The target is an OsmC family protein from Lapidilactobacillus, or possibly one domain of it.

Target sequence: METLTFNQTANGLQNTQTETWTFKRGVGYAPVQALVSATAVCESYVYQEILTNSKINYTFEKTVVSYEREETGHVNPIKSMSVTFYLKGVPAEKQGLATRALRLVQANCPVSQSLNPNIQISETIIFDD

Starting nanobody, numbered sequentially along its chain: QVQLQESGGGLVQAGGSLRLSCAASGRTDDLVAMGWFRQAPGKEREFVAAVLLLLDRTYYADSVKGRFTISRDNAKNTVFLQMNSLKPEDTAVYYCAGDLSPHRLPSPEDVDYWGKGTQVTVSS

Predicted complex (target, then binder):
């Protein structure tokens, strides 16, 4: 299992673990990490759109994505991704709706919709107050 | 807990129109999506249309695009399916679905709440 973290900044979601936009081994993104990063970030933006359109007050803190690869065979494609959104400032009475709204994320994310349907993607929220 | 009640089914000739209604009651403030599935005799229940309540977005199965329109009335917690240019192959029991979880293709297993269904019969 590998995990990537993207902090919300004024310049958008930023990876905490690489300093460069390159695919050079050991310097920037591995190709699998780039695919996982695109998925997690796309889902993060979709989720924020849903919250904003629903007039739910929030501060977006970060996204953490964990992924696993198939262990059998010779190619080892991505098996699953678990995307976790960290929010602050969501009123207690809105937290239930914010959680149910996660169900809308995959259908509205072009990146998630472009992936092999056998890849299991799940979304979770943490209210980090 | 949410209860769903369909209405508007019936018999219509091919080329005709029907409008289905689904009224939601109970804890409707927590709903994020509503939609329609249908089941013809001897076939699996299949997706027809959905509206995402939090995004004002609509989705349609390929077989009904351009002919069916899903809409809603927020004041009455009601969703409508306007079915135009009906074909005999549209004959089915139509089920209202609440809080469906659209992945790539909405599946009956992803639906939290079902209505009792309303029969639509399209004669040739």

None of these binders has been made or tested; the structures and binding effects are all predictions.

The first design mutates CDR1 with V32I and A33V. V32 packs against target R100 and L104, while A33 only grazes that leucine. Compared with the starting nanobody, the pair produces looser predicted binding. No reliable pose emerges, so crowding by the larger side chains is only a possibility.

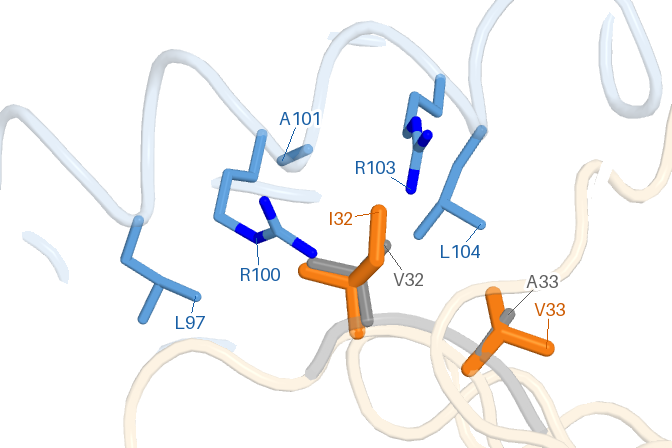
V32I and A33V beside target R100 and L104, with old side chains in gray, new ones in orange and target residues in blue. Throughout, dashed lines are the polar contacts of just the one model drawn; the text follows the consensus of the predictions, so the two can differ.

D99W, L100W and R104S alter CDR3. D99 forms a salt bridge with target R100, L100 brushes target R103, and binder R104 hydrogen-bonds to the target backbone at S112, Q113 and L115. The predicted binding call is a loss. The pose is uncertain, and either the added bulk or the removed charges could be responsible.

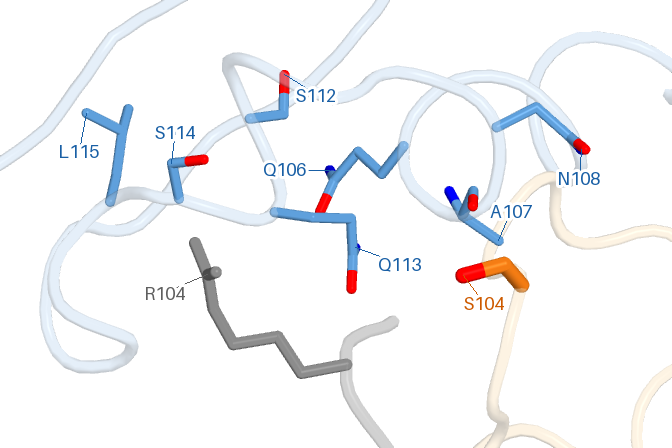
R104S, overlaid on the earlier pose, near target S112, Q113 and L115.

V32A, L55T and S101A each shrink a side chain. V32 rests on target R100 and L104, L55 in CDR2 lies across target E49, I50, N53 and N108, and S101 skims target R103. Swapped into the running best, they impair predicted binding. Reduced packing is a plausible cause, though there is no dependable structure to confirm it.

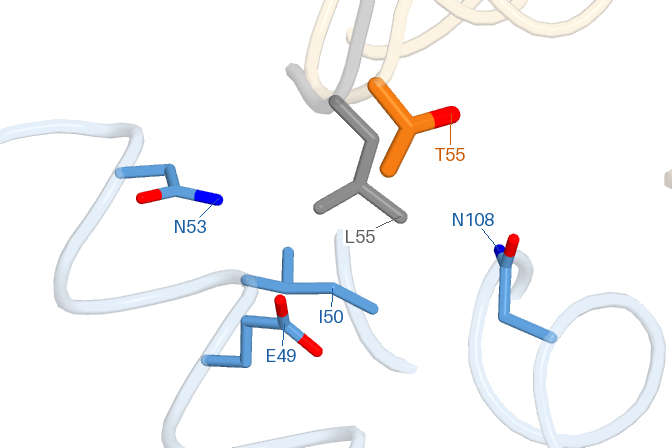
L55T among target E49, I50, N53 and N108.

The next design combines D30S and L52N. D30, in CDR1, meets target R100 through packing and a backbone hydrogen bond, and L52, in CDR2, leans on target L104. Predicted binding is roughly equivalent, and the starting nanobody stays the running best. With the pose unresolved, the mutations could be either harmless or offsetting.

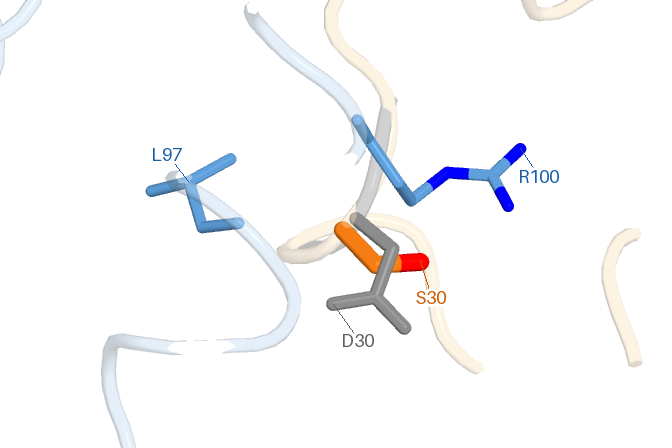
D30S near target L97 and R100.

V32M comes with R57N and D110Q. Besides the valine's packing on target R100 and L104, this involves R57, which pairs with target E49 and hydrogen-bonds to target N108, and D110, which hardly reaches target R103. The computed call is a loss. No trustworthy pose results, but asparagine cannot supply the salt bridge, which may contribute.

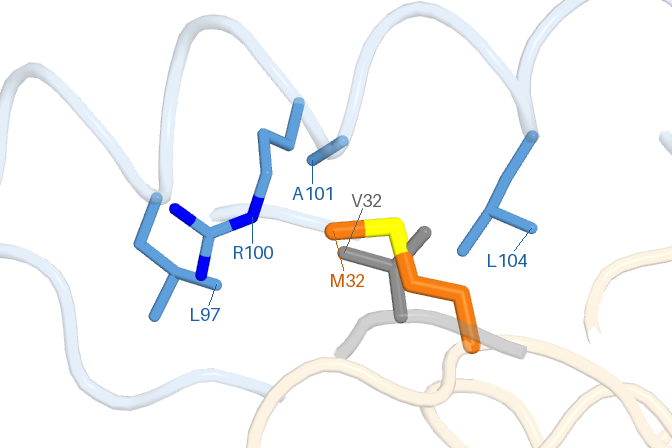
V32M near target R100, A101 and L104.

L54N, D99N and S101D span CDR2 and CDR3. L54 sits against target I50, A101 and L104, D99 pairs with target R100, and S101 lies at the edge of target R103. Together the mutations impair modelled binding. The geometry is uncertain, although an amide would be expected to suit that nonpolar patch less well than leucine.

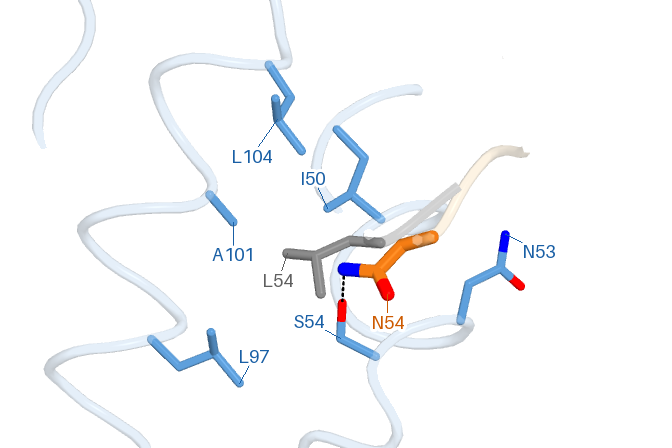
L54N facing target I50, A101 and L104.

Y59W and D99R replace a CDR2 tyrosine that hydrogen-bonds to target N108 and the backbone of A107, along with the aspartate paired with target R100. They produce looser predicted binding and no convincing pose. An arginine beside target R100 and R103 might be repelled, but its effect cannot be separated from the tryptophan's.

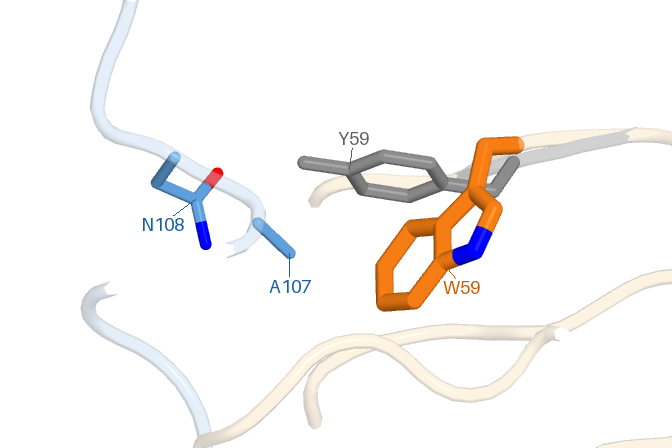
Y59W, overlaid on the earlier pose, beside target A107 and N108.

V32T and Y59S put small hydroxyl-bearing residues where valine packs on target R100 and L104 and where tyrosine covers target A107. The predicted call is a loss. The complex cannot be placed reliably, so the loss of nonpolar surface is a tentative explanation.

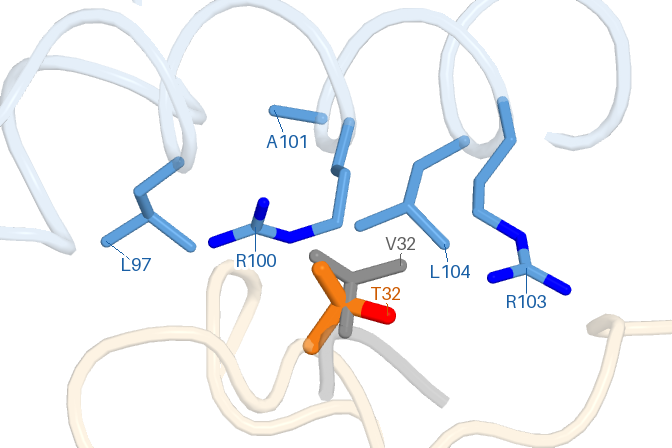
V32T near target R100, R103 and L104.

L52D alone changes the CDR2 leucine that leans on target L104. In the running best it boosts predicted binding, and it is carried forward. D52 still packs on that leucine, while V32 now reaches target R103 and H103 meets target Q106. Y59 loses its bond to the backbone of target A107, and P102 its packing there. The aspartate may let the loops settle differently, but its own contact does not explain the gain.

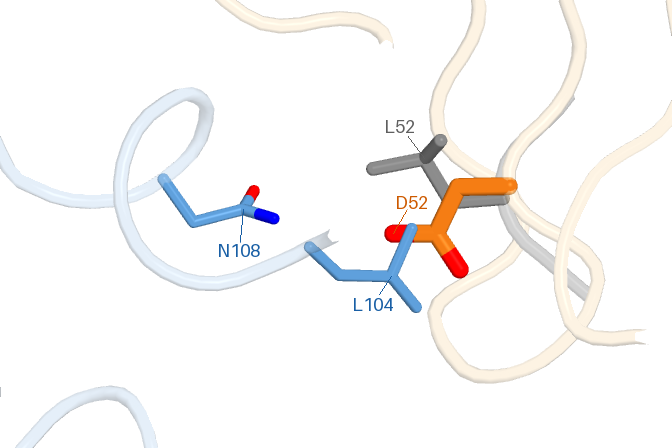
L52D beside target L104 and N108.

Y59F and L105R follow. Y59 now packs on target A107 and hydrogen-bonds to target N108, whereas L105 in CDR3 has no lasting contact. The pair produces tighter predicted binding, and both are kept. F59 stays on target A107 without the hydrogen bond. R105 packs on target P117 and bonds to N118, and binder R104 gains bonds to the target backbone at N116 and I119. A better hold on this target loop probably outweighs the missing hydroxyl, though neither mutation is tried alone.

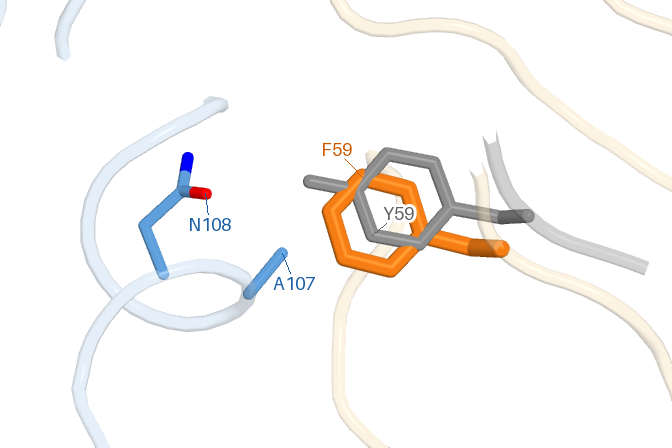
Y59F beside target A107 and N108.

V32L and D52E each add a carbon. V32 touches target R100, R103 and L104, and D52, in the current model, packs on target L104 and hydrogen-bonds to N108. The predicted call is a large loss. No credible pose remains, which suggests that at least one of these positions has little room for a longer side chain.

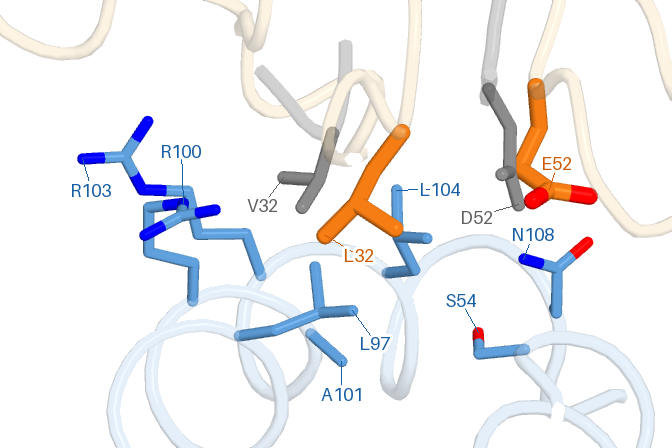
V32L and D52E around target R100, R103, L104 and N108.

L55Q and R104H replace the leucine spanning target E49, I50, N53 and N108 and the arginine bonded to the target backbone at L115, N116 and I119. Swapped in, they impair predicted binding. Q55 retains only target I50, H104 scarcely meets target Q113, and R57 loses its salt bridge to target E49. Contact thins at both sites, so either mutation could account for the decline.

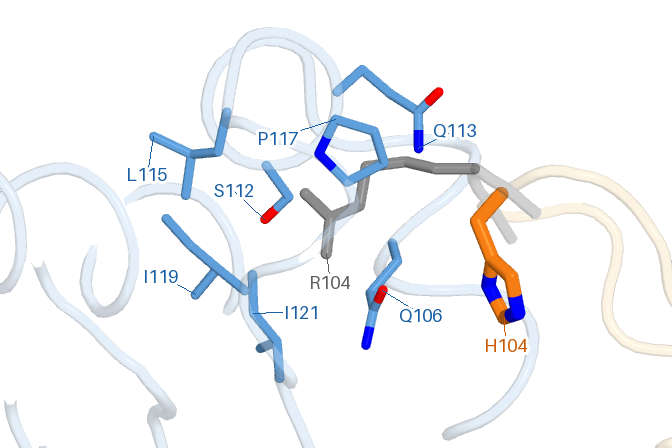
R104H near target Q113, L115, P117 and I119.

In the next design, L54I and P102L change a leucine on target I50 and L104 and a CDR3 proline on target L104 and A107. They produce tighter predicted binding and join the running best. I54 adds packing on target N53. L102 keeps the proline's contacts and makes backbone-to-backbone hydrogen bonds with target R103 and A107, while D99 and S101 gain polar contacts with that arginine. Replacing proline frees a backbone NH and may let CDR3 fit the helix more closely, though the isoleucine may contribute too.

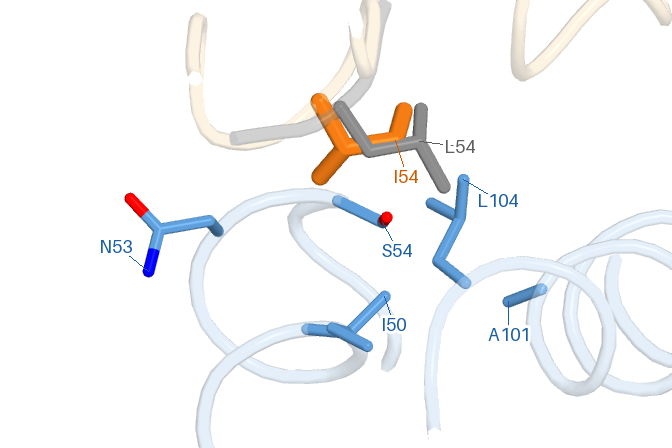
L54I against target I50, N53 and L104.

L55A and R104Q shorten the leucine on target E49, I50 and N53 and the arginine that packs on target S112, Q113 and I121 and bonds to the nearby backbone. The computed call is a large loss. A55 makes no stable contact, and I54 loses target I50. Q104 still bonds to the target backbone and packs on Q113 and P117, so the lost CDR2 packing seems the likelier cause, although it is not isolated.

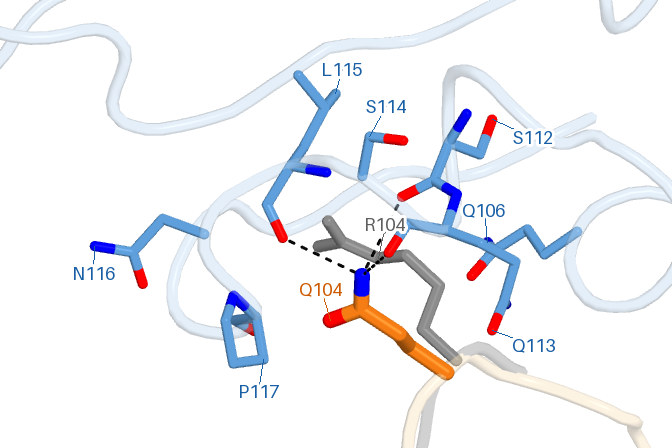
R104Q near target S112, Q113, L115 and P117.

D30Y and F59T alter an aspartate that by now forms a salt bridge with target R100, and the ring on target A107. The change sharply impairs predicted binding. Y30 stays against target R100 and bonds to the backbone of target E93, but the salt bridge is gone. T59 makes no lasting contact, and L102 also leaves target A107. The new hydrogen bond apparently cannot make up for the lost charge pairing and packing.

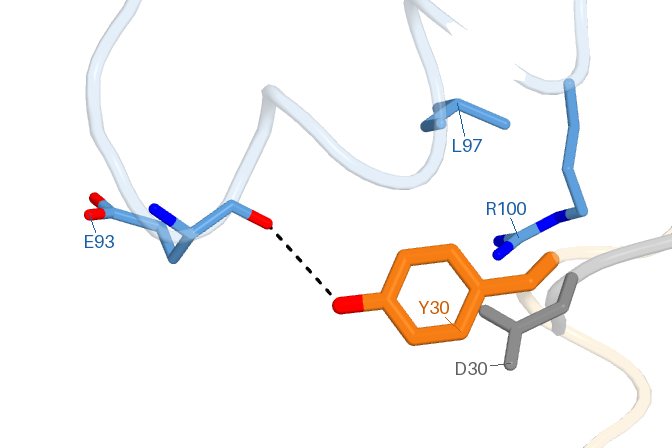
D30Y near target E93, L97 and R100.

S101G, H103Y and R104L rework CDR3. S101 hydrogen-bonds to target R103, H103 packs on target Q106, and binder R104 bonds to the target backbone at S112, L115, N116 and I119. The three produce tighter predicted binding and are carried forward. G101 makes little contact and D99 loses its salt bridge, but Y103 covers both target R103 and Q106. Binder L104 packs on target Q106, S112, Q113 and P117, and R105 regains its bond to target N118. Nonpolar packing appears able to replace the arginine's hydrogen bonds, though the credit belongs to the set.

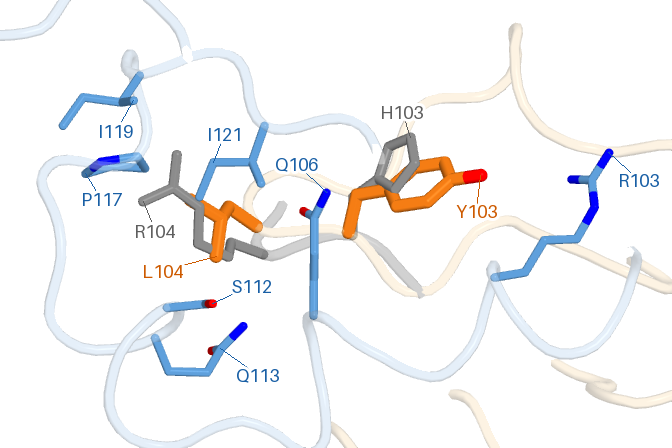
R104L and H103Y against target R103, Q106, S112, Q113 and P117.

D30Q and F59W change the aspartate paired with target R100 and the phenylalanine on target A107. The predicted call is a loss. Q30 keeps the backbone bond to target R100 and adds a bond to the backbone of target L97, but loses the salt bridge and packing. W59 extends onto target N108, while binder L104 stops packing on target Q106. The missing charge may matter, though the earlier design containing D30S was about neutral, and the bulkier ring could also be responsible.

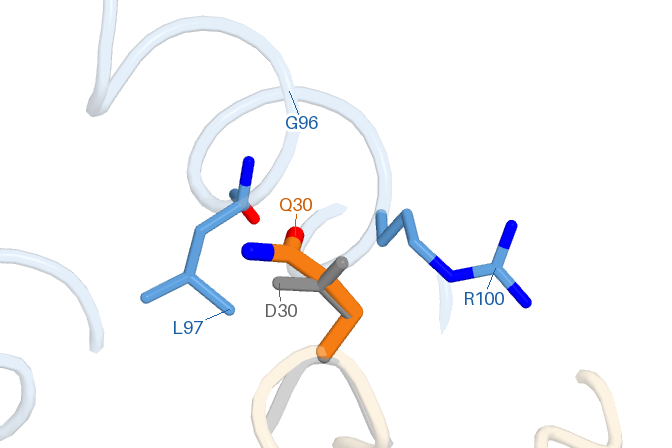
D30Q near target G96, L97 and R100.

D99I and L102F replace an aspartate whose backbone bonds to target R103 and a leucine that packs on target L104 and bonds through its backbone to target R103 and A107. Swapped into the running best, they severely impair predicted binding. No reliable pose is found; added bulk or lost negative charge may unseat CDR3 from the helix.

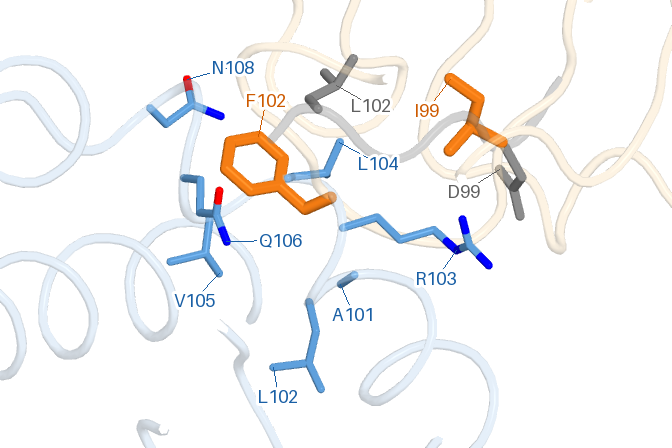
L102F and D99I, overlaid on the earlier pose, near target R103, L104 and Q106.

The best design overall carries L52D, L54I, Y59F, S101G, P102L, H103Y, R104L and L105R. It is predicted to bind far better than the starting nanobody, with a confidently modelled interface.

Final sequence: QVQLQESGGGLVQAGGSLRLSCAASGRTDDLVAMGWFRQAPGKEREFVAAVDLILDRTFYADSVKGRFTISRDNAKNTVFLQMNSLKPEDTAVYYCAGDLGLYLRPSPEDVDYWGKGTQVTVSS

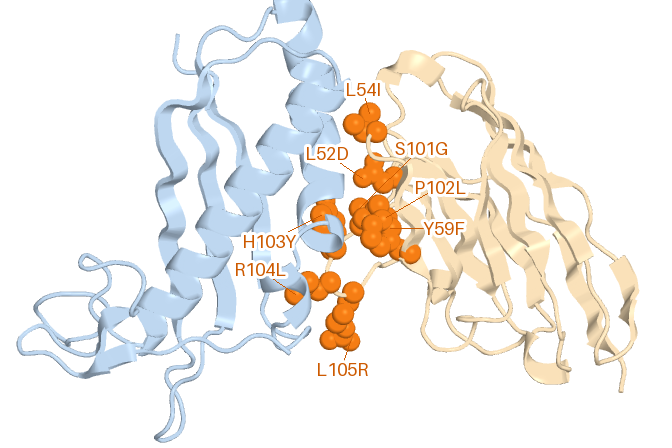
The final complex, with the target in pale blue, the binder in pale orange and side chains that differ from the start as orange spheres.

The predictions favor a binder that covers the target helix from R100 to N108. Binder V32, D52, I54 and L102 surround target L104, and F59 covers target A107. Moderately sized aliphatic residues suit positions 32, 54 and 102, while aspartate at 52, the only mutation shown to help by itself, hydrogen-bonds to target N108. Acidic D30 and D112 complement target R100 and R103, and D99 bonds to the latter through its backbone. On the neighboring target helix, the models favor leucine at binder position 55 across E49, I50 and N53, with binder R57 pairing with E49. In CDR3 they favor tyrosine at 103 over target R103 and Q106, leucine at 104 against target S112, Q113 and P117, and arginine at 105 reaching target N118.

The predictions disfavor designs that replace V32 or D99, shrink L55 or make it polar, put a small polar residue or tryptophan at 59, or enlarge D52 or L102. Each of these changes came with other mutations, so they are cautions about combinations and do not establish the cost at any single position.